# Fitting an antibody to the N-terminal domain of an ATP synthase delta/epsilon subunit

The surface this antibody covers is a stretch of beta strands edged by loops, with aromatic side chains lying among charged and polar ones. It belongs to an ATP synthase F1 complex delta/epsilon subunit N-terminal domain-containing protein from the Parcubacteria group. Every structure and effect described here comes from computer prediction, not measurement.

Target sequence: MYLHIYTLAKPVFFEEAQSVRLKTAVGELTILDNHRPLIAPVEKGTITVVDKRGKESTFETEGGTLEVRAGNEVNILAG

Starting antibody Fv: VH: EVQLVESGGGLVQPGGSLRLSCAASGYTISTYSTHWVRQAPGKGLEWVARVIPNEGIESYNQKFKGRFTLSVDNSKNTAYLQMNSLRAEDTAVYYCARPKMIWWGQGTLVTVSS VL: DIQMTQSPSSLSASVGDRVTITCRSSQSLLYKGFYDPLHWYQQKPGKAPKLLIYTASILQSGVPSRFSGSGSGTDFTLTISSLQPEDFATYFCSQSYSEPVTFGQGTKVEIK

Backbone model:
Amino acid sequence: MYLHIYTLAKPVFFEEAQSVRLKTAVGELTILDNHRPLIAPVEKGTITVVDKRGKESTFETEGGTLEVRAGNEVNILAG
Amino acid sequence: EVQLVESGGGLVQPGGSLRLSCAASGYTISTYSTHWVRQAPGKGLEWVARVIPNEGIESYNQKFKGRFTLSVDNSKNTAYLQMNSLRAEDTAVYYCARPKMIWWGQGTLVTVSS
Amino acid sequence: DIQMTQSPSSLSASVGDRVTITCRSSQSLLYKGFYDPLHWYQQKPGKAPKLLIYTASILQSGVPSRFSGSGSGTDFTLTISSLQPEDFATYFCSQSYSEPVTFGQGTKVEIK
Repeated sequence: MYLHIYTLAKPVFFEEAQSVRLKTAVGELTILDNHRPLIAPVEKGTITVVDKRGKESTFETEGGTLEVRAGNEVNILAG
Repeated sequence: EVQLVESGGGLVQPGGSLRLSCAASGYTISTYSTHWVRQAPGKGLEWVARVIPNEGIESYNQKFKGRFTLSVDNSKNTAYLQMNSLRAEDTAVYYCARPKMIWWGQGTLVTVSS
Repeated sequence: DIQMTQSPSSLSASVGDRVTITCRSSQSLLYKGFYDPLHWYQQKPGKAPKLLIYTASILQSGVPSRFSGSGSGTDFTLTISSLQPEDFATYFCSQSYSEPVTFGQGTKVEIK
């Protein structure tokens, strides 16, 4: 999936990813390829990204918005 | 390395048909959307259509009103643009591109002339 | 359809000059309060367009830092802070807020 993570200060991730795991209002989610379209509030916590090479990166957030689009496009606005 | 290579352009008479190919390498074409964009000689860019293969979703610029049809052959890792009822104003370089139009092919020239 | 209007249509500038190109959309591009799907492309004669800036302000990987984008809503700006000889090209904005995807008419930058 194409994963874009934005913060108010700067963009922090703009690459292809295998997965992203984060806390949302409906629980902890792991987003993979072909996930159904979704918009959900992101809760305070750790966003965990695994890139296409298997490298894990983590980002802390105070909250934000998750958008999963058709065509394997995923956006996160993290506060 | 991601690459997109268009082919199938050429000279065709008005009313004719042509099928363009967009061969992808370095990724699986069904993973992402594929867009088609054209540019008439000396003119700007015009979006033609987009396919999302894994969702079965297609979207077309209404300007082409059913004359153009998208398809994807996963076994060849290739997207197609079928163009029918061609007109002189369809003369352009046709590009394929994948999401956010980051990766563009080199283009294939379509000339529609008597 | 969302119309994209660029200004100027052409300009001439010297190496080292600061160059500013504007793009205006016929409606707000701020997508659900989330981001502006407004993109900037460079095209040299006989070549495919090259992405410079996406979502108004984010520099594409491998693009020199002299390029920057700003703006939100309806008004957007591409800036080249110090024009280089290789920046001779036509520049386009585009919106992917809604389909059909539409492009500005282009701005030709000539270096003197």

Numbering is sequential along each chain. Antibody residues are marked HC (heavy chain) or LC (light chain), and unmarked residues belong to the target. Each mutant is built on the best design so far, the reference, and compared with it.

## CDR-H3 and the target's first strands

HC Lys100 hydrogen-bonds to and rests against His4, LC Lys32 lies on Ile39, and LC Thr55 touches Tyr6. What does HC K100A + LC K32H + LC T55I do?

Result: It is predicted to diminish binding greatly. No reliable pose emerges, so the new contacts are unknown. Alanine cannot make the lysine's hydrogen bond, but any of the three substitutions could be responsible.

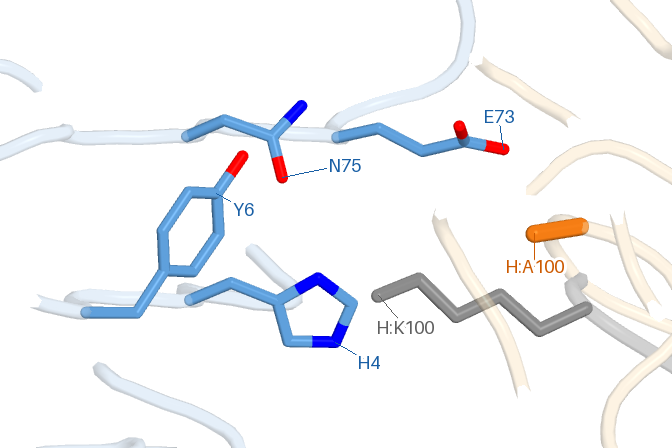
HC K100A is shown with target His4, Tyr6, Glu73 and Asn75, with the old side chain gray, the new one orange and target residues blue. Each close-up shows one of several predicted models, with close polar atoms joined by dashes; a bond that most other predictions lack is treated as absent in the text.

HC Arg98 forms a salt bridge with Glu16 and both packs against and hydrogen-bonds to Tyr2. How does HC R98I fare alone?

Result: The calculation strongly disfavors it and cannot place the antibody with confidence. Isoleucine offers neither a charge nor a side-chain hydrogen bond, which probably matters beside an acidic residue.

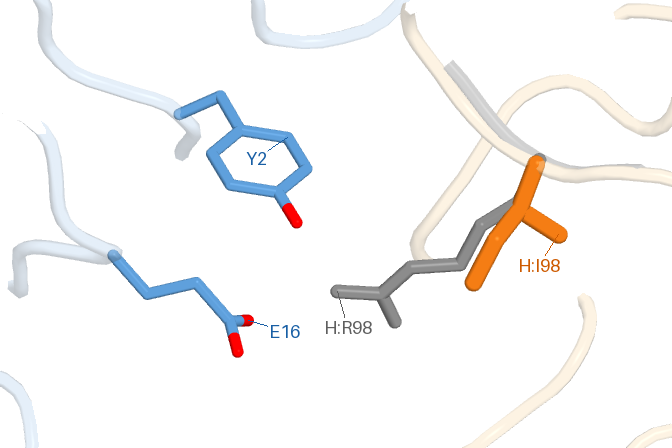
HC R98I, laid onto the earlier design's pose, is shown with target Tyr2 and Glu16.

HC Ser33 only grazes Gly71 and Glu73, while LC Phe34 covers Thr65, Glu67 and Leu77. What if both change along with that same arginine, in HC S33A + HC R98D + LC F34H?

Result: This mutant is predicted to bind far more weakly, with no dependable pose. Aspartate could repel Glu16, and histidine is a less hydrophobic partner for Leu77, though the effects cannot be separated.

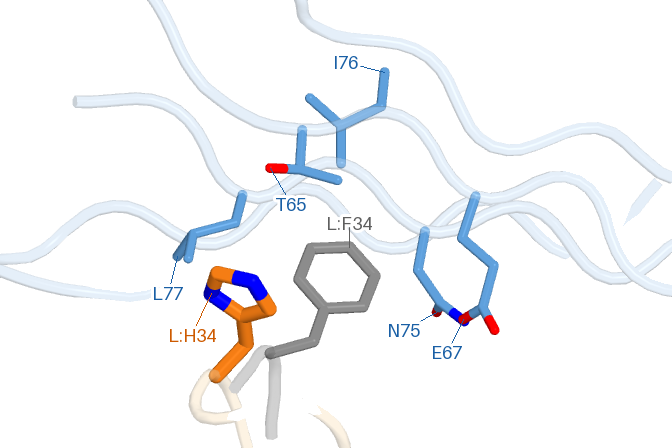
LC F34H, laid onto the earlier design's pose, is shown with target Thr65, Glu67, Asn75, Ile76 and Leu77.

HC Tyr32 nestles against Met1, Tyr2, Glu16 and Asn72, hydrogen-bonding to Glu16, the partner of HC Arg98. LC Tyr54, in the framework, rests on His4 and Phe14. What comes of HC Y32R + HC R98K + LC Y54L?

Result: Binding is predicted to be severely impaired, and the pose is uncertain. Lysine keeps the positive charge, but two aromatic rings disappear, so lost packing is one possible cause. The starting design remains the reference.

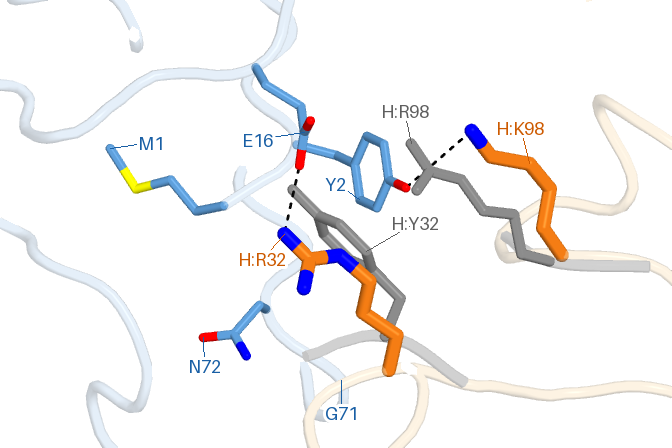
HC Y32R and HC R98K are shown with target Met1, Tyr2, Glu16, Gly71 and Asn72.

## CDR-L1 over Glu67 and Arg69

LC Tyr31 packs against Glu67 and hydrogen-bonds to it and Arg69. LC Pro37 has no lasting contact, and LC Ile58 sits on Tyr6, Pro11 and Phe14. Where does LC Y31H + LC P37E + LC I58V lead?

Result: It is predicted to boost binding and becomes the reference. The histidine and valine keep their predecessors' partners, LC Glu37 adds a salt bridge with Arg69, and HC Lys100 now packs against Glu73. The new charge pair is a plausible source of the gain, although no mutant isolates it.

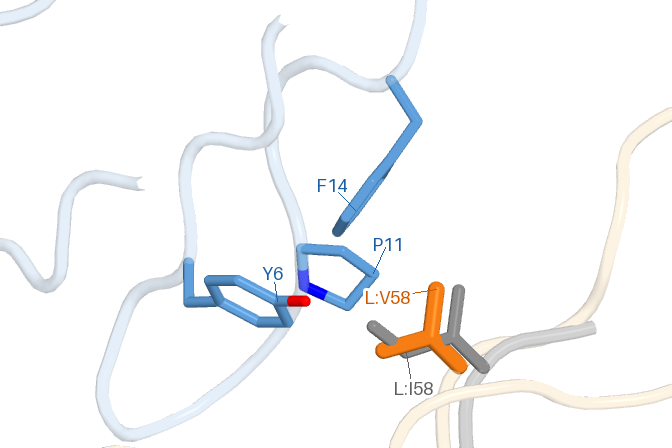
LC I58V is shown with target Tyr6, Pro11 and Phe14.

LC His31 and LC Glu37 now both engage Arg69. Nearby, LC Tyr35 lies on Tyr6 and Asn75 and hydrogen-bonds to Glu67, Arg69 and Asn75. What follows from LC H31Y + LC Y35F + LC E37V?

Result: The combination is predicted to be very harmful, leaving no trustworthy pose. Phenylalanine lacks the hydroxyl and valine lacks the charge, so the polar network around Arg69 probably suffers.

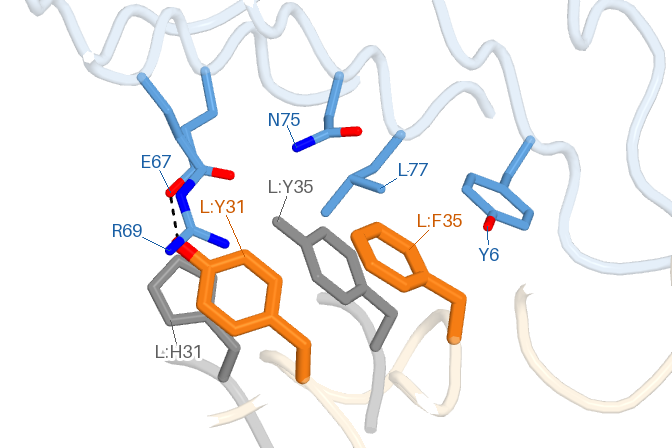
LC Y35F and LC H31Y are shown with target Tyr6, Glu67, Arg69, Asn75 and Leu77.

## The heavy chain around Glu16 and Asn72

HC Tyr32 still fills the site bounded by Met1, Tyr2, Glu16 and Asn72. What does HC Y32R do by itself?

Result: Weaker binding is predicted. The arginine forms salt bridges with Glu16 and Asp33 but gives up the ring's packing. HC Lys100 gains contact with Tyr2, while HC Pro99 loses Glu73. Salt bridges must repay the cost of shedding water, and these apparently cannot replace a well-fitted tyrosine.

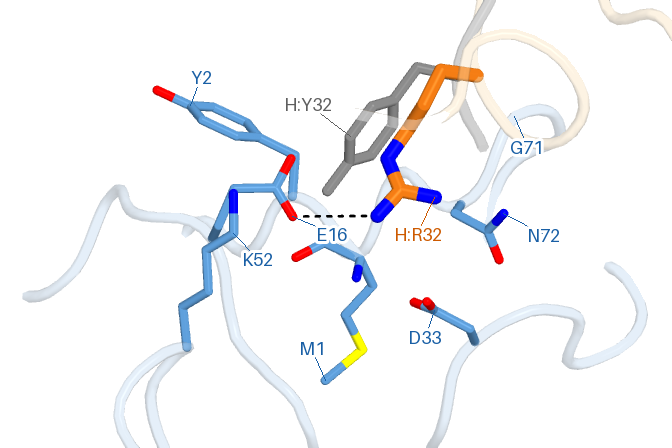
HC Y32R is shown with target Met1, Tyr2, Glu16, Asp33, Lys52, Gly71 and Asn72.

Next door, HC Thr31 makes a backbone hydrogen bond to Asn72. Does the side chain matter, as in HC T31H?

Result: The calculation disfavors the histidine. The backbone bond survives, but HC Tyr32 no longer packs against Glu16, nor HC Pro99 against Glu73. The larger side chain may unsettle its neighbours without adding a contact of its own.

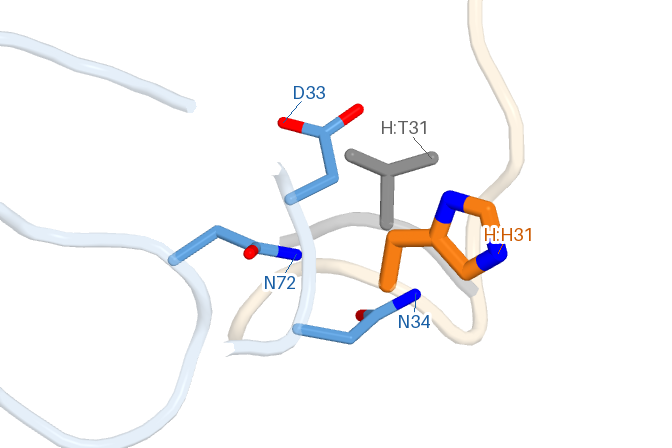
HC T31H is shown with target Asp33, Asn34 and Asn72.

HC Tyr32 sits by Glu16, LC Tyr35 bonds to Glu67, Arg69 and Asn75, and LC Val58 touches Tyr6, Pro11 and Phe14. What happens when all are resized by HC Y32S + LC Y35W + LC V58M?

Result: Predicted binding diminishes sharply, and no convincing pose is found. Serine is probably too small to fill its site, and tryptophan cannot reproduce tyrosine's hydroxyl, but the blame cannot be apportioned.

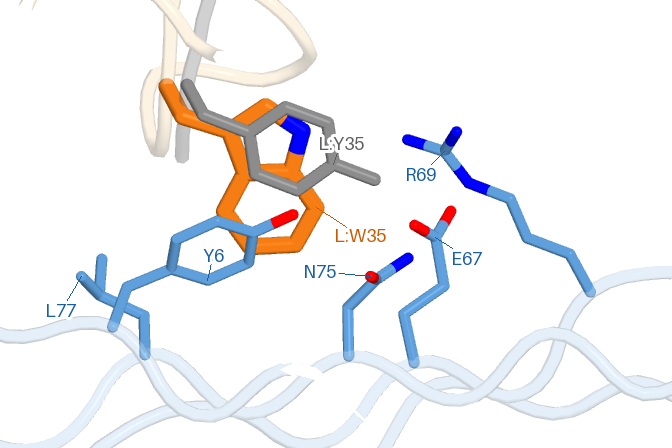
LC Y35W is shown with target Tyr6, Glu67, Arg69, Asn75 and Leu77.

In the present reference, HC Arg98 contributes just its salt bridge with Glu16. What about an aromatic ring there, HC R98F?

Result: It is predicted to impair binding. The phenylalanine finds no stable partner. HC Tyr27 picks up a hydrogen bond to Glu16 and LC Lys32 a salt bridge with Glu67, but HC Thr31 loses Asn72, HC Pro99 loses Glu73 and HC Lys100 loses its bond to Asn75. As with isoleucine, a nonpolar residue seems a poor stand-in for the arginine.

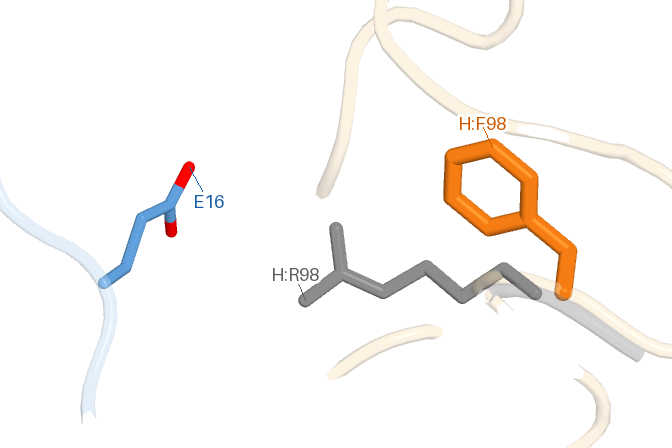
HC R98F is shown with target Glu16.

## Both chains along the strands from Thr65 to Leu77

HC Ser33 skims Gly71 and Glu73, LC His31 bonds to Glu67 and Arg69, and LC Phe34 rests on Thr65 and Glu67. How does HC S33D + LC H31Y + LC F34Y compare?

Result: It is strongly disfavored by the calculation, with no credible pose. Both mutants that restore LC Tyr31 have fared badly, but each carries other substitutions, so the cause remains open.

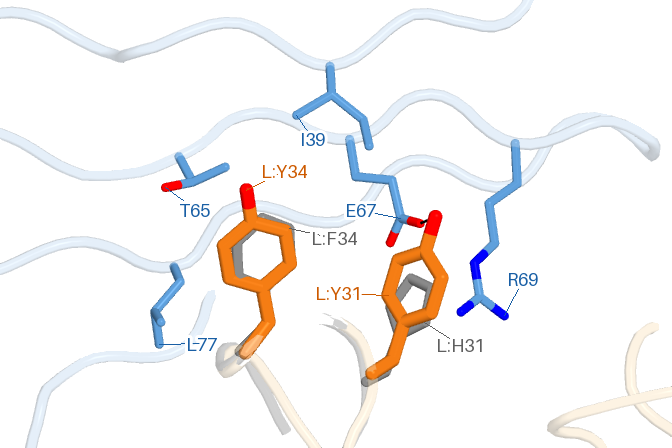
LC F34Y and LC H31Y are shown with target Ile39, Thr65, Glu67, Arg69 and Leu77.

HC Pro99 packs against Glu73. What is the effect of HC P99Y?

Result: This single substitution is predicted to improve binding, and the mutant takes over as the reference. The tyrosine packs against Tyr2 and Glu73 and hydrogen-bonds to Glu73. Its ring and hydroxyl seem to suit a site that is part aromatic and part acidic. The gain comes even though HC Lys100 loses its contacts with Glu73 and Asn75 and sits near the like-charged Arg69.

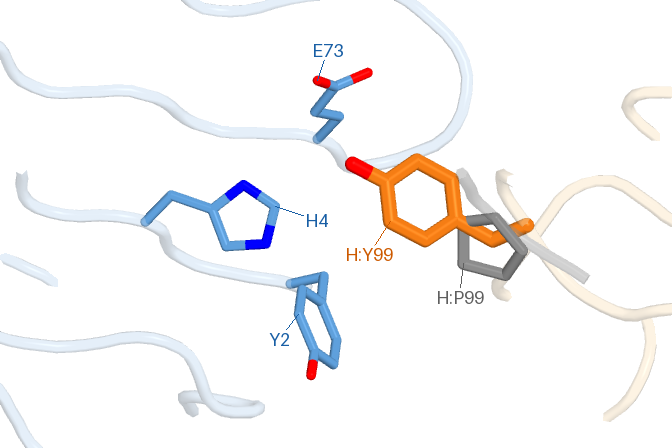
HC P99Y is shown with target Tyr2, His4 and Glu73.

HC Ile102 leans on Tyr2, whereas HC Pro53 and LC Pro100 have no regular contact with the target. What should we expect from HC P53V + HC I102K + LC P100K?

Result: The mutant is predicted to bind more weakly. HC Lys102 keeps the packing and adds a hydrogen bond to Tyr2, and the other two positions stay out of contact. LC His31 gains packing on Arg69, but HC Glu55 loses its bond to the Gly71 backbone and LC Thr55 loses Tyr6. Replacing two prolines may disturb the shapes of their loops.

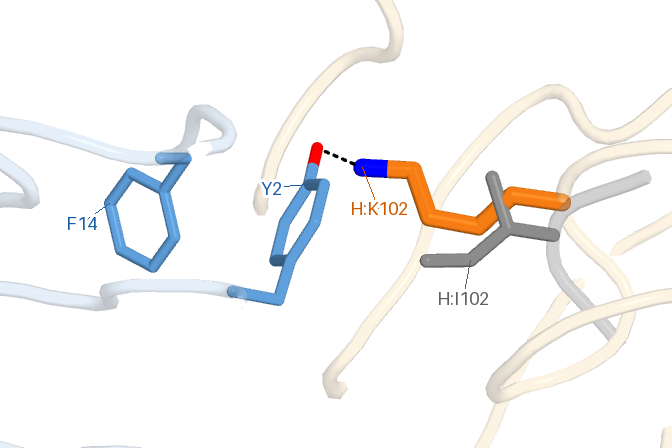
HC I102K is shown with target Tyr2 and Phe14.

LC His31 bonds to and packs against Glu67, LC Phe34 spreads over Thr65, Glu67, Asn75, Ile76 and Leu77, and LC Glu37 pairs with Arg69. What does LC H31W + LC F34M + LC E37D bring?

Result: The calculation disfavors it. All three positions keep their partners, and the tryptophan adds packing on Arg69, while HC Glu55 loses its bond to Gly71. These contacts do little to explain the decline.

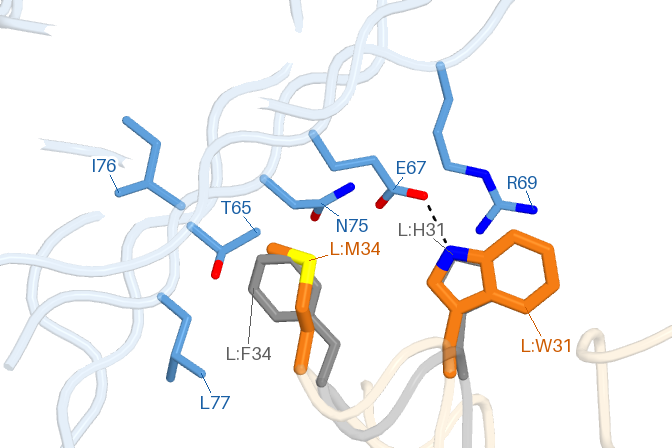
LC F34M and LC H31W are shown with target Thr65, Glu67, Arg69, Asn75, Ile76 and Leu77.

HC Asn54 hydrogen-bonds to Asn34, LC Tyr35 keeps its bonds to Glu67, Arg69 and Asn75, and LC Val58 touches Pro11 and Phe14. How does HC N54G + LC Y35E + LC V58I turn out?

Result: A large loss of binding is predicted, and the pose is unresolved. Glutamate might pair with Arg69, but it removes a ring and puts negative charge near Glu67. Glycine also forfeits asparagine's side chain, so neither can be singled out.

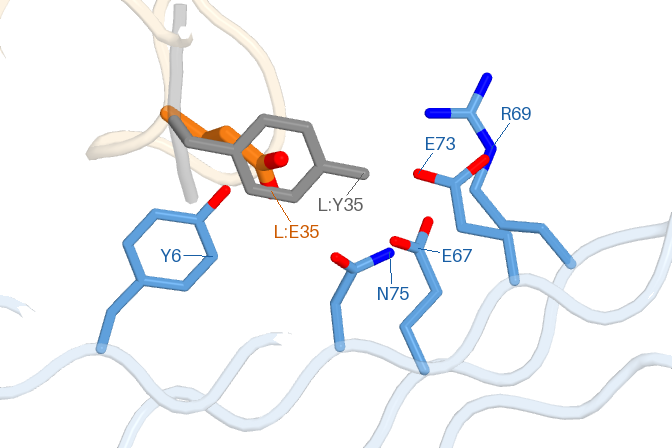
LC Y35E, laid onto the earlier design's pose, is shown with target Tyr6, Glu67, Arg69, Glu73 and Asn75.

## Tyr2 and the margins of the interface

HC Ile102 still rests on Tyr2, which LC Gln60 only brushes, and LC Glu99 makes no steady contact. What happens with HC I102K + LC Q60L + LC E99D?

Result: Tighter binding is predicted, making this the reference. The lysine again packs against and hydrogen-bonds to Tyr2, and neither LC substitution holds a target contact. HC Tyr32 gains a bond to the Met1 backbone, HC Trp103 reaches Tyr2, and LC His31 packs on Arg69. The same lysine appeared in a disfavored mutant, so the accompanying substitutions evidently matter, and its own contribution is unknown.

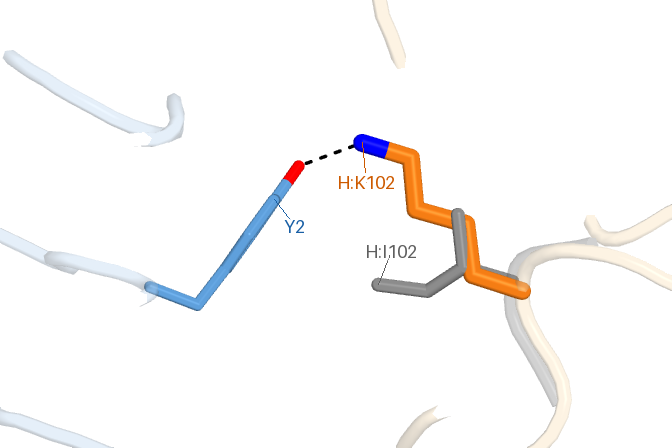
HC I102K is shown with target Tyr2.

HC Ser33 now has no persistent contact with the target. What does HC S33E do?

Result: It is predicted to be helpful and is kept. The glutamate has no persistent target contact either, so the contacts do not explain the gain. An indirect effect on the antibody's loops is possible.

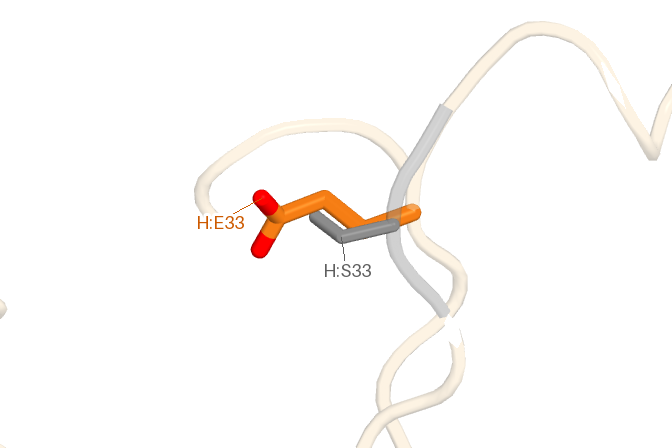
HC S33E is shown, with no target residue close enough to be drawn.

## The whole interface

That mutant is the best design overall. It carries HC S33E + HC P99Y + HC I102K and LC Y31H + LC P37E + LC I58V + LC Q60L + LC E99D. It is predicted to bind far more tightly than the starting antibody, and its modelled interface is confident.

Final antibody Fv: VH: EVQLVESGGGLVQPGGSLRLSCAASGYTISTYETHWVRQAPGKGLEWVARVIPNEGIESYNQKFKGRFTLSVDNSKNTAYLQMNSLRAEDTAVYYCARYKMKWWGQGTLVTVSS VL: DIQMTQSPSSLSASVGDRVTITCRSSQSLLHKGFYDELHWYQQKPGKAPKLLIYTASVLLSGVPSRFSGSGSGTDFTLTISSLQPEDFATYFCSQSYSDPVTFGQGTKVEIK

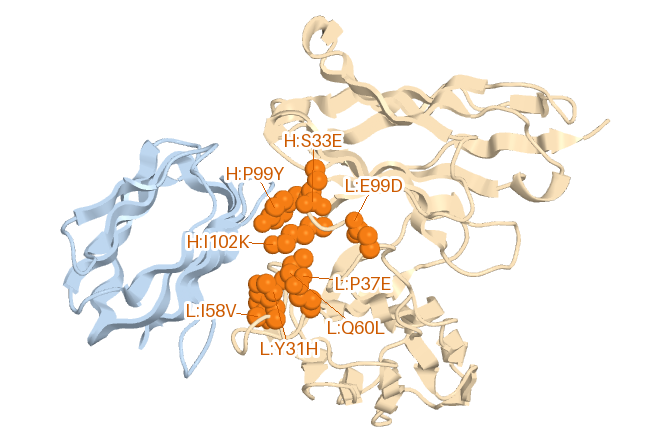
The final complex is shown with the target pale blue, the binder pale orange and the side chains that differ from the start as orange spheres.

What does this target want from a binder? Around Tyr2, the predictions favor aromatic packing with some hydrogen-bonding ability. The clearest cases are HC Tyr32, which also bonds to Glu16, and HC Tyr99, which spans Tyr2, His4 and Glu73. HC Lys102 and HC Trp103 complete that cluster, and HC Lys100 ends up paired with Glu73.

Around Glu67, Arg69 and Asn75, the favored designs offer a polar network of LC His31, LC Tyr35 and the acidic LC Glu37. Hydrophobic contacts flank it, with LC Phe34 on Ile39 and Leu77, LC Tyr54 on Phe14, and LC Val58 on Tyr6, Pro11 and Phe14. Support for these LC choices comes from the modelled contacts and from combined substitutions only.

The predictions argue against trading HC Tyr32 for arginine, enlarging HC Thr31 to histidine, or making HC Arg98 nonpolar, even though that arginine has no steady target contact in the final model. They also suggest caution in replacing LC Tyr35 or the prolines at HC 53 and LC 100, although these changed only alongside other positions. Above all, they favor side chains that fit their site and leave neighbouring contacts intact, since an added salt bridge or hydrogen bond does not by itself ensure better predicted binding.